# Designing a minibinder for a Collinsella leucine-rich repeat protein

The target is a BspA family leucine-rich repeat surface protein from Collinsella.

Target sequence: MPVRRSDPIDLSKLDTSDCTTLEGMFRGCSSVTELFDLDRLDTSNVENTSYMFLNCLTLKAVSILGWEASGITDVDQMLSGCSTYILATEEQREFLNKITGSTQHGIWTRNLS

Starting binder: LSARERRILEQMRRAVSEALKRFAKSGNDIIVNVEDGELVIEINKSAFTGAEMYRIIKSIERTILEVLRQN

Modelled complex:
Amino acid sequence: MPVRRSDPIDLSKLDTSDCTTLEGMFRGCSSVTELFDLDRLDTSNVENTSYMFLNCLTLKAVSILGWEASGITDVDQMLSGCSTYILATEEQREFLNKITGSTQHGIWTRNLS
Amino acid sequence: LSARERRILEQMRRAVSEALKRFAKSGNDIIVNVEDGELVIEINKSAFTGAEMYRIIKSIERTILEVLRQN
Repeated sequence: MPVRRSDPIDLSKLDTSDCTTLEGMFRGCSSVTELFDLDRLDTSNVENTSYMFLNCLTLKAVSILGWEASGITDVDQMLSGCSTYILATEEQREFLNKITGSTQHGIWTRNLS
Repeated sequence: LSARERRILEQMRRAVSEALKRFAKSGNDIIVNVEDGELVIEINKSAFTGAEMYRIIKSIERTILEVLRQN
């Protein structure tokens, strides 16, 4: 394992409000099992998430529940080499259809009312 | 959907349902099911504050990760 220790990454202090791209942000992070507060990233200006999790071989689940995804148009290989469960809302299903590979599984939240 | 995947989904359903009982304000505010090979968590979002929703979401994430560590 190439990292000093297998650790969750805590994103709570990261400000992405001005980011237009998250391209390759975790590309090749093959020892990361958890990404805390990924769902809290501000994606309101993000257009490109290509390769974001490319070859995240041990990532077990990601949450995008808080993401604004309607502006994200570039998603090439976002989850290639990543076998993960994806926690998302039903409103995000169209986005997931664009980003899923053969080994991703959706876990959905849905508003009762 | 393989037999293993079905068992993991049912394990998730049970674990998430149990973990979220503490947040329910009525018996129908949170419903956890498996539908068409997917885990579906239905939440009456109007019953919860933003702070409560954050804690619910984190409980779901932690519970799912624990199930996956076991499998």

Every structure and binding outcome described here comes from computational prediction, not measurement.

## Aspartate in place of Ile41, proline in place of Ile60

Q: How does the starting binder fare with Asp41 and Pro60?

A: Predicted affinity falls sharply, so the starting design remains the baseline, the best binder so far, from which each variant is made. The binder's Ile41, on its second strand, forms backbone hydrogen bonds with the target's Trp108 and Arg110, while Ile60, on its second helix, rests against the target's Leu87. The variant cannot be placed reliably on the target. A buried charge or a helix disrupted by proline could be responsible, but their effects cannot be separated.

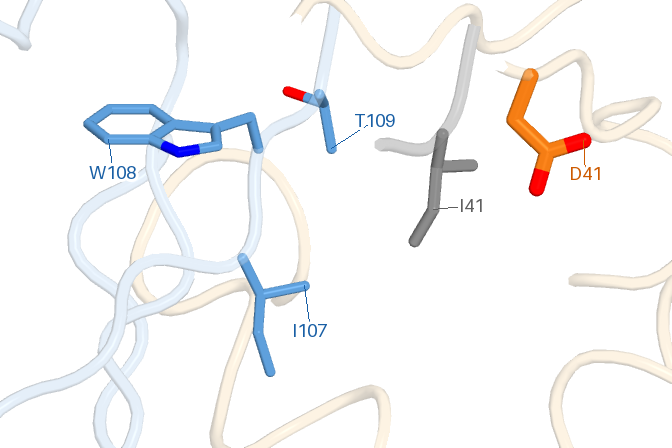
Aspartate (orange) in place of the binder's Ile41 (gray), overlaid on the earlier pose, with the target's Ile107, Trp108 and Thr109 in blue. Dashes in these pictures mark polar contacts in a single prediction; a bond that most other predictions lack is treated as absent in the text.

## Tryptophan in place of Glu35

Q: What does Trp35 do on the binder's first strand?

A: It makes a poorer predicted binder, and the baseline stands. Glu35 forms a salt bridge with the target's Arg110, which tryptophan only grazes. The large, neutral ring apparently cannot make up for the lost charge pair.

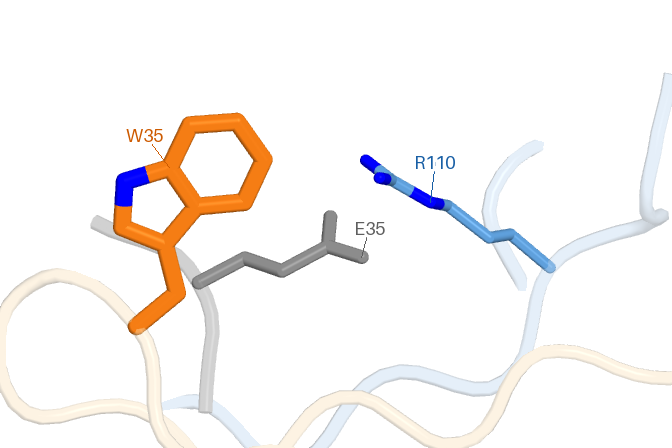
Tryptophan in place of the binder's Glu35, with the target's Arg110.

## Aspartate in place of Asn44, phenylalanine in place of Glu61

Q: What happens when the binder takes Asp44 and Phe61 together?

A: Predicted affinity rises, and both mutations enter the baseline. Loop residue 44 lies against the target's Leu112 before and after. On the second helix, Glu61 hydrogen-bonds to the target's Ser63 but sits near the like charge of its Asp39. Phenylalanine instead nestles against the target's Ala61, Val62, Ser63 and Leu87, and the binder's Arg62 gains contact with the target's Phe36. Removing repulsion while covering a largely nonpolar patch is a plausible explanation, though neither mutation is tested alone.

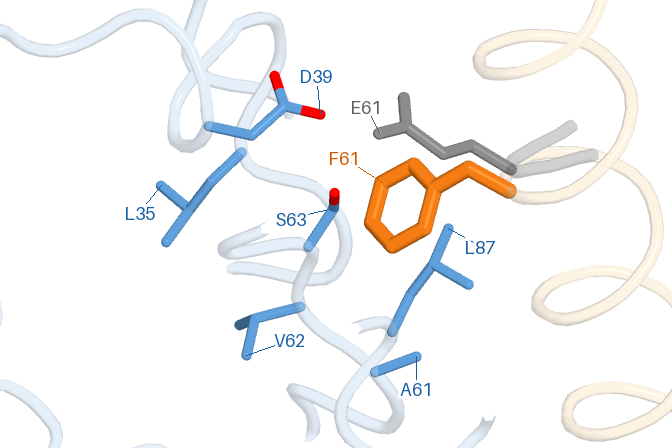
Phenylalanine in place of the binder's Glu61, with the target's Asp39, Ala61, Val62, Ser63 and Leu87.

## Aspartate in place of both Glu38 and Ile43

Q: How does the binder respond to Asp38 and Asp43 on its second strand?

A: It becomes a far poorer predicted binder, and neither mutation is kept. The shorter Asp38 still hydrogen-bonds to the target's Trp108, but trades a salt bridge to the target's Arg93 and a hydrogen bond to its Thr103 for a bond to its Gly106 backbone. Asp43 touches the target's Leu112 but lacks isoleucine's backbone bonds to that residue and Arg110.

Elsewhere, the binder's Leu39 gains a backbone bond to the target's Gly106, while the binder's Met12, Ile31 and Val40 lose packing contacts. This suggests disturbed strand pairing, to which either mutation could contribute.

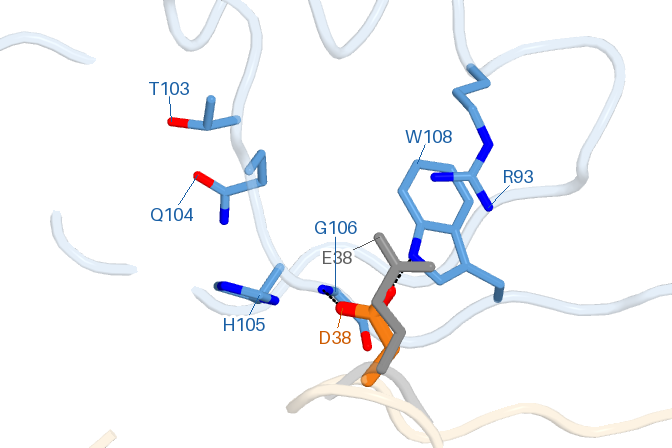
Aspartate in place of the binder's Glu38, with the target's Arg93, Thr103, Gly106 and Trp108.

## Glutamine in place of Lys45

Q: What comes of Gln45, in the loop after the binder's second strand?

A: This variant is a better predicted binder and becomes the baseline. Both residues lie against the target's Asn111 and hydrogen-bond to it through the backbone, so the contacts do not explain the gain. Shedding a positive charge near the target's Arg110 may help.

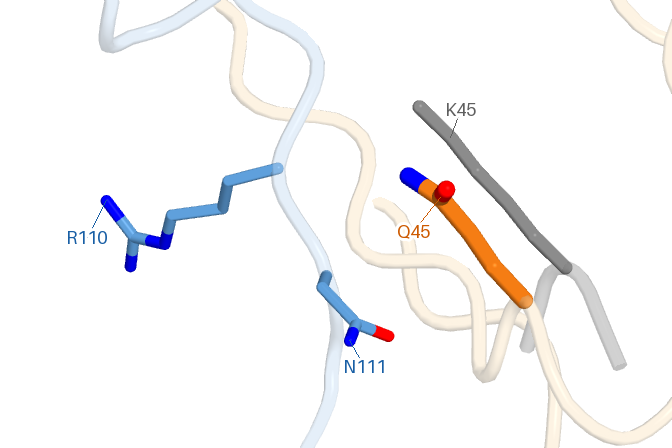
Glutamine in place of the binder's Lys45, with the target's Arg110 and Asn111.

## Glutamate in place of Arg55, leucine in place of Phe61

Q: What if the binder's second helix carries Glu55 and Leu61?

A: Predicted affinity stays about the same, so the baseline keeps Arg55 and Phe61. Neither residue at 55 contacts the target consistently. Leucine covers the same patch as phenylalanine, plus the target's Phe36, suggesting that a nonpolar side chain here need not be aromatic. The binder's Leu65 gains contact with the target's Lys60, while packing against the target's Ile107 and Asn111 and a salt bridge to its Asp37 are lost.

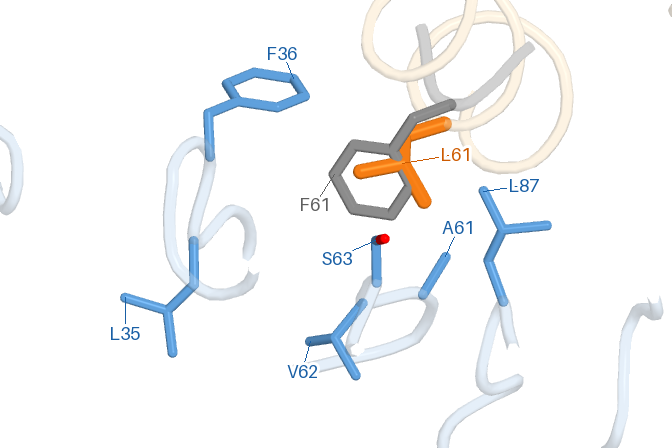
Leucine in place of the binder's Phe61, with the target's Phe36, Ala61, Val62, Ser63 and Leu87.

## Glycine in place of Ile57

Q: How does the binder fare with Gly57 in its second helix?

A: Predicted affinity rises, and Gly57 joins the baseline. Isoleucine presses against the target's Leu65, whereas glycine only brushes that residue and the target's Leu87. The contacts do not account for the gain, and glycine usually destabilizes helices. Possibly, removing bulk lets the helix settle more comfortably on the target.

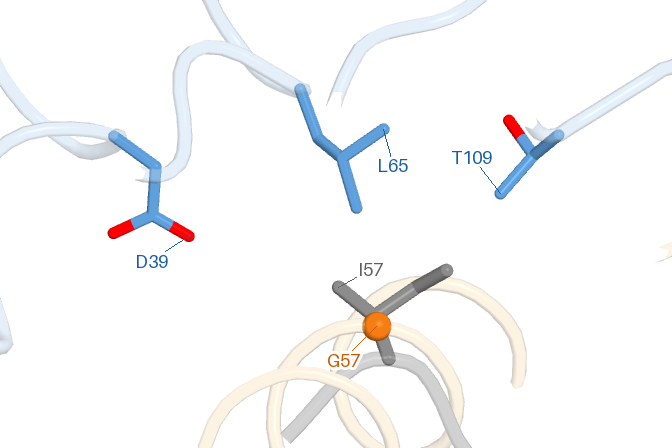
Glycine in place of the binder's Ile57, with the target's Asp39, Leu65 and Thr109.

## Lysine in place of Arg62

Q: What is the effect of Lys62 on the same binder helix?

A: Predicted affinity holds roughly steady, and the baseline is unchanged. Arginine by now only skims the target's Phe36, and lysine makes no lasting contact. With the charge preserved, there is probably little at stake.

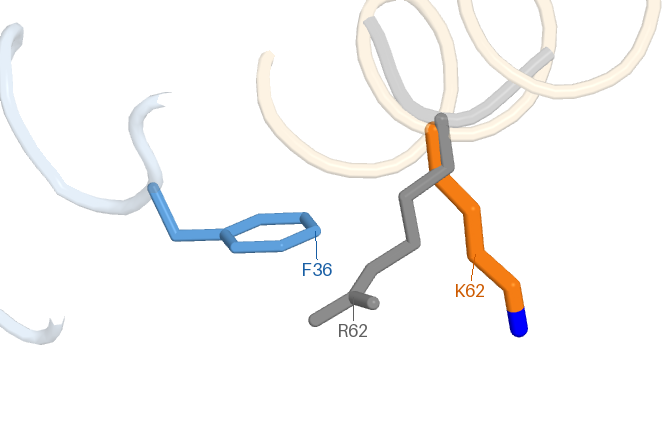
Lysine in place of the binder's Arg62, with the target's Phe36.

## Threonine in place of Ile41

Q: What follows from Thr41 on the binder's second strand?

A: Predicted affinity falls, so Ile41 stays. The backbone bonds to the target's Trp108 and Arg110 survive, leaving no lost contact to explain the decline. Threonine is branched like isoleucine but smaller and more polar, so this position may need nonpolar bulk, which would also fit the earlier Asp41 variant.

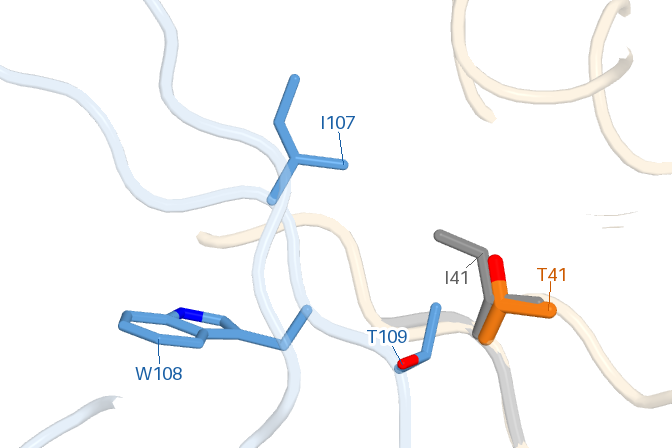
Threonine in place of the binder's Ile41, with the target's Ile107, Trp108 and Thr109.

## Isoleucine in place of Leu39, glutamate in place of Ile60

Q: How do Ile39 and Glu60 together affect the binder?

A: The result is a far poorer predicted binder, and both mutations are dropped. In the baseline, Leu39 sits against the target's Ile107 and pairs with its Trp108 backbone, while Ile60 meets the target's Leu87. The variant has no dependable bound arrangement. A charge facing leucine is a plausible cause, but the change at 39 cannot be ruled out.

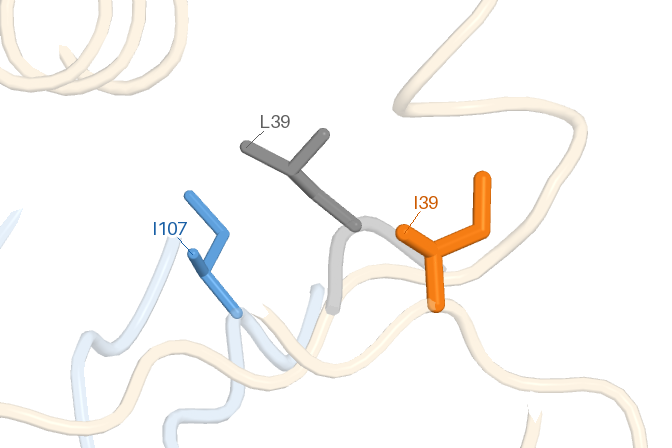
Isoleucine in place of the binder's Leu39, overlaid on the earlier pose, with the target's Ile107.

## Tyrosine in place of Leu65

Q: What does Tyr65 do on the binder's second helix?

A: It leaves predicted affinity about level, and Leu65 is retained. Leucine leans on the target's Glu34. Tyrosine keeps that contact, reaches the target's Thr33 and Phe36, and hydrogen-bonds to that threonine. The added contacts bring no clear benefit, perhaps because the new bond merely replaces one with water.

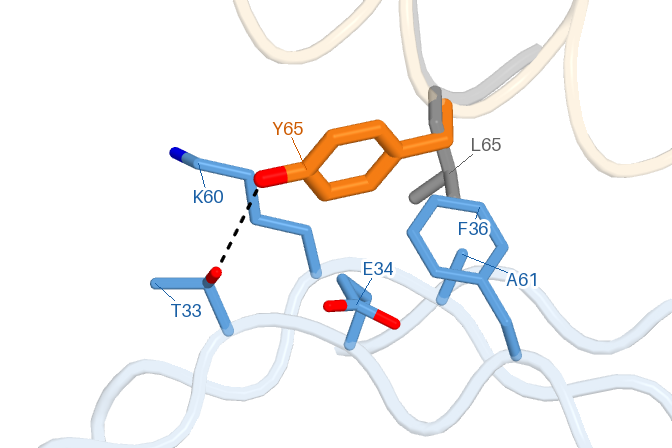
Tyrosine in place of the binder's Leu65, with the target's Thr33, Glu34 and Phe36.

## Tryptophan in place of Glu38

Q: What happens with Trp38 on the binder's second strand?

A: Predicted affinity falls steeply, and the baseline keeps Glu38. The new ring lies against the target's Gly106 and Trp108, but the salt bridge to its Arg93 and the hydrogen bond to its Trp108 disappear. The binder's Met12 and Val40 also lose contact with the target's Ile107 and Trp108, respectively. The bulky ring seems to unsettle the surrounding interface as well as removing polar bonds.

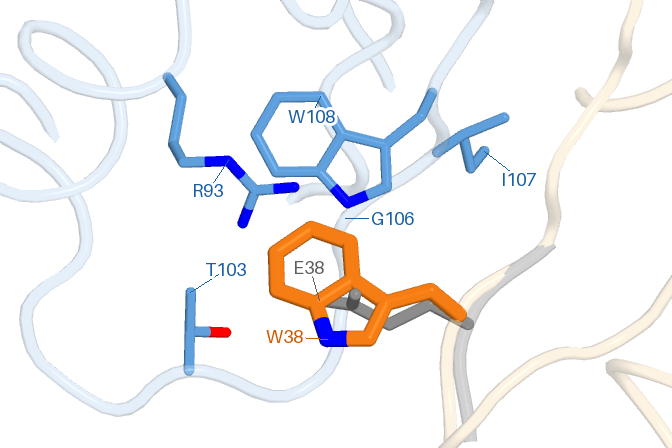
Tryptophan in place of the binder's Glu38, with the target's Arg93, Gly106, Ile107 and Trp108.

## Glutamine in place of Glu42

Q: How does the binder respond to Gln42 on that strand?

A: Predicted affinity is essentially unchanged, and Glu42 remains. Glutamine gives up the salt bridge to the target's Arg110 but still lies along that residue and Leu112, and the binder's Ile64 gains contact with the target's Leu87. This charge appears dispensable, perhaps because the binder's Glu35 pairs with the same arginine.

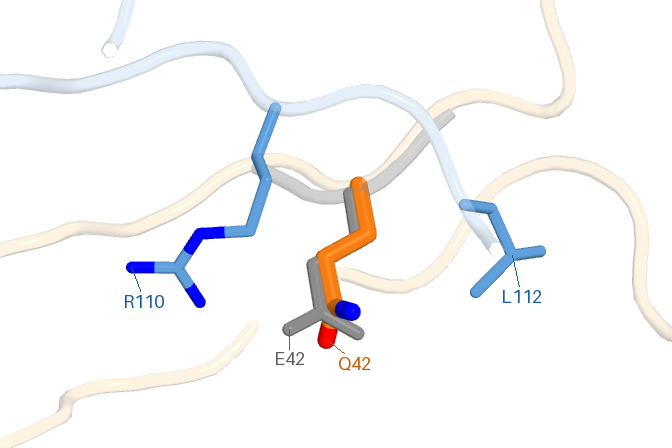
Glutamine in place of the binder's Glu42, with the target's Arg110 and Leu112.

## Phenylalanine in place of Met12

Q: What comes of Phe12 on the binder's first helix?

A: The variant is a comparable predicted binder and is not carried forward. Both side chains rest on the target's Tyr85 and Ile107, a surface that seems to accept either a flexible nonpolar chain or a ring.

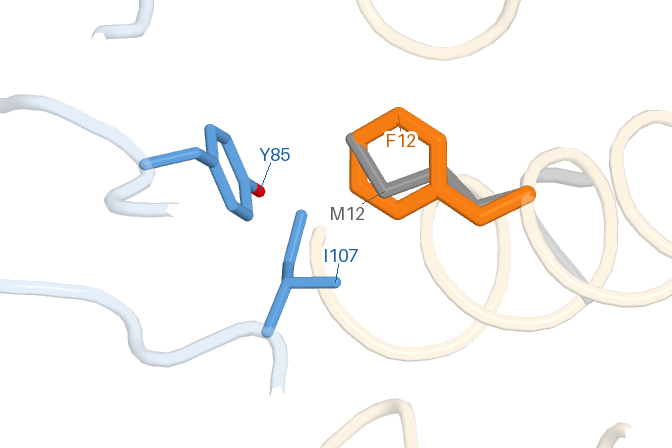
Phenylalanine in place of the binder's Met12, with the target's Tyr85 and Ile107.

## Tyrosine in place of Glu38

Q: What if the binder's second strand carries Tyr38?

A: Predicted affinity falls, and Glu38 stays. Like tryptophan, tyrosine touches the target's Gly106 and Trp108 but forfeits the polar bonds to its Arg93 and Trp108. It spares the packing elsewhere, which may explain the smaller penalty. Every replacement tried here loses the salt bridge, suggesting that glutamate's charge and reach both matter.

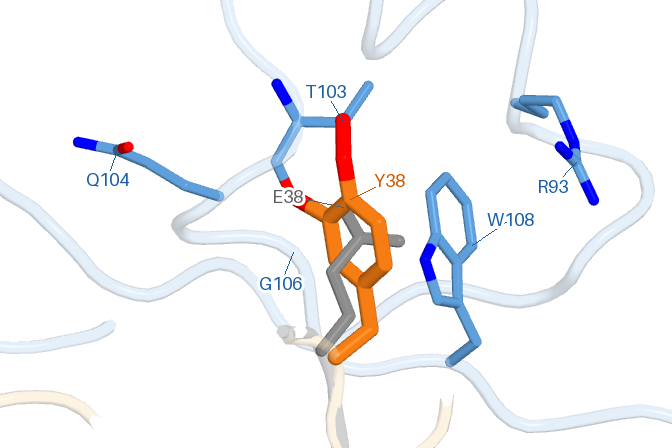
Tyrosine in place of the binder's Glu38, with the target's Arg93, Gly106 and Trp108.

## Methionine in place of Ile8

Q: What is the effect of Met8 on the binder's first helix?

A: Predicted affinity hardly moves, and the baseline stands. Either residue makes only glancing contact with the target's Tyr85. The binder's Met12 loses touch with the target's Ile107, suggesting that this contact alone is not decisive.

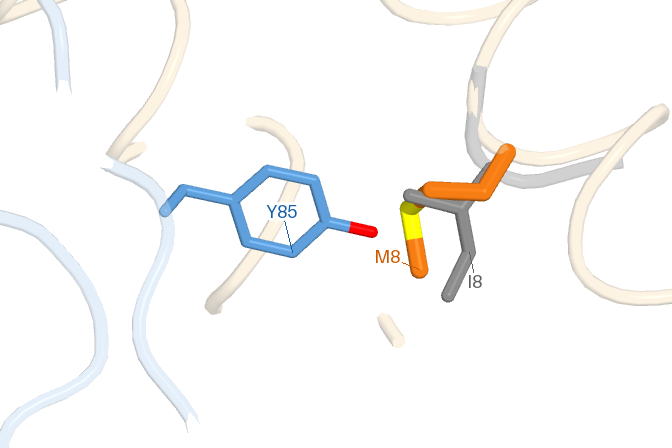
Methionine in place of the binder's Ile8, with the target's Tyr85.

## What this target wants from a binder

The best design carries Asp44, Gln45, Gly57 and Phe61. It is a far better predicted binder than the starting design, and its interface is modelled with confidence.

Final binder: LSARERRILEQMRRAVSEALKRFAKSGNDIIVNVEDGELVIEIDQSAFTGAEMYRIGKSIFRTILEVLRQN

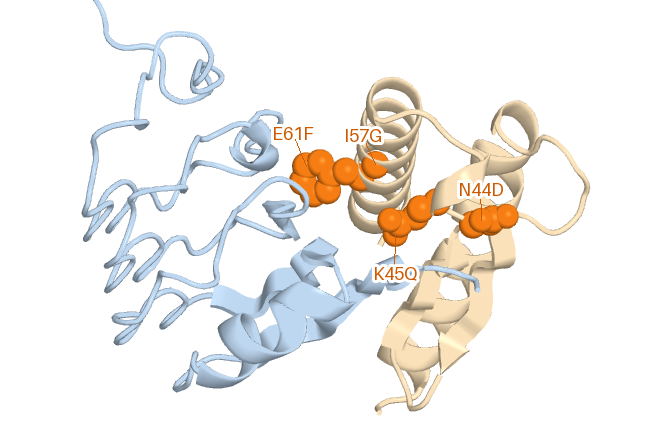
The final complex, with the target pale blue, the binder pale orange and side chains that differ from the start as orange spheres.

The predictions favor a binder strand whose Leu39, Ile41 and Ile43 pair with the target's backbone from Trp108 to Leu112, with nonpolar bulk at 41. They also favor glutamates at binder positions 35 and 38, facing the target's Arg110 and Arg93, respectively. The charge at binder position 42 looks optional, and glutamine is preferred to lysine at 45.

On the binder's second helix, the favored pattern is Ile60 and a nonpolar residue at 61, both against the target's Leu87, with glycine over isoleucine at 57. The binder's Lys58 pairs with the target's Asp37 and Asp39, and its Arg69 with the target's Glu34, though neither binder residue is varied.

The predictions argue against aromatic rings at binder positions 35 and 38 and polar residues at 41. Aspartate at 43 and proline or glutamate at 60 also look risky, though each appears only alongside another mutation.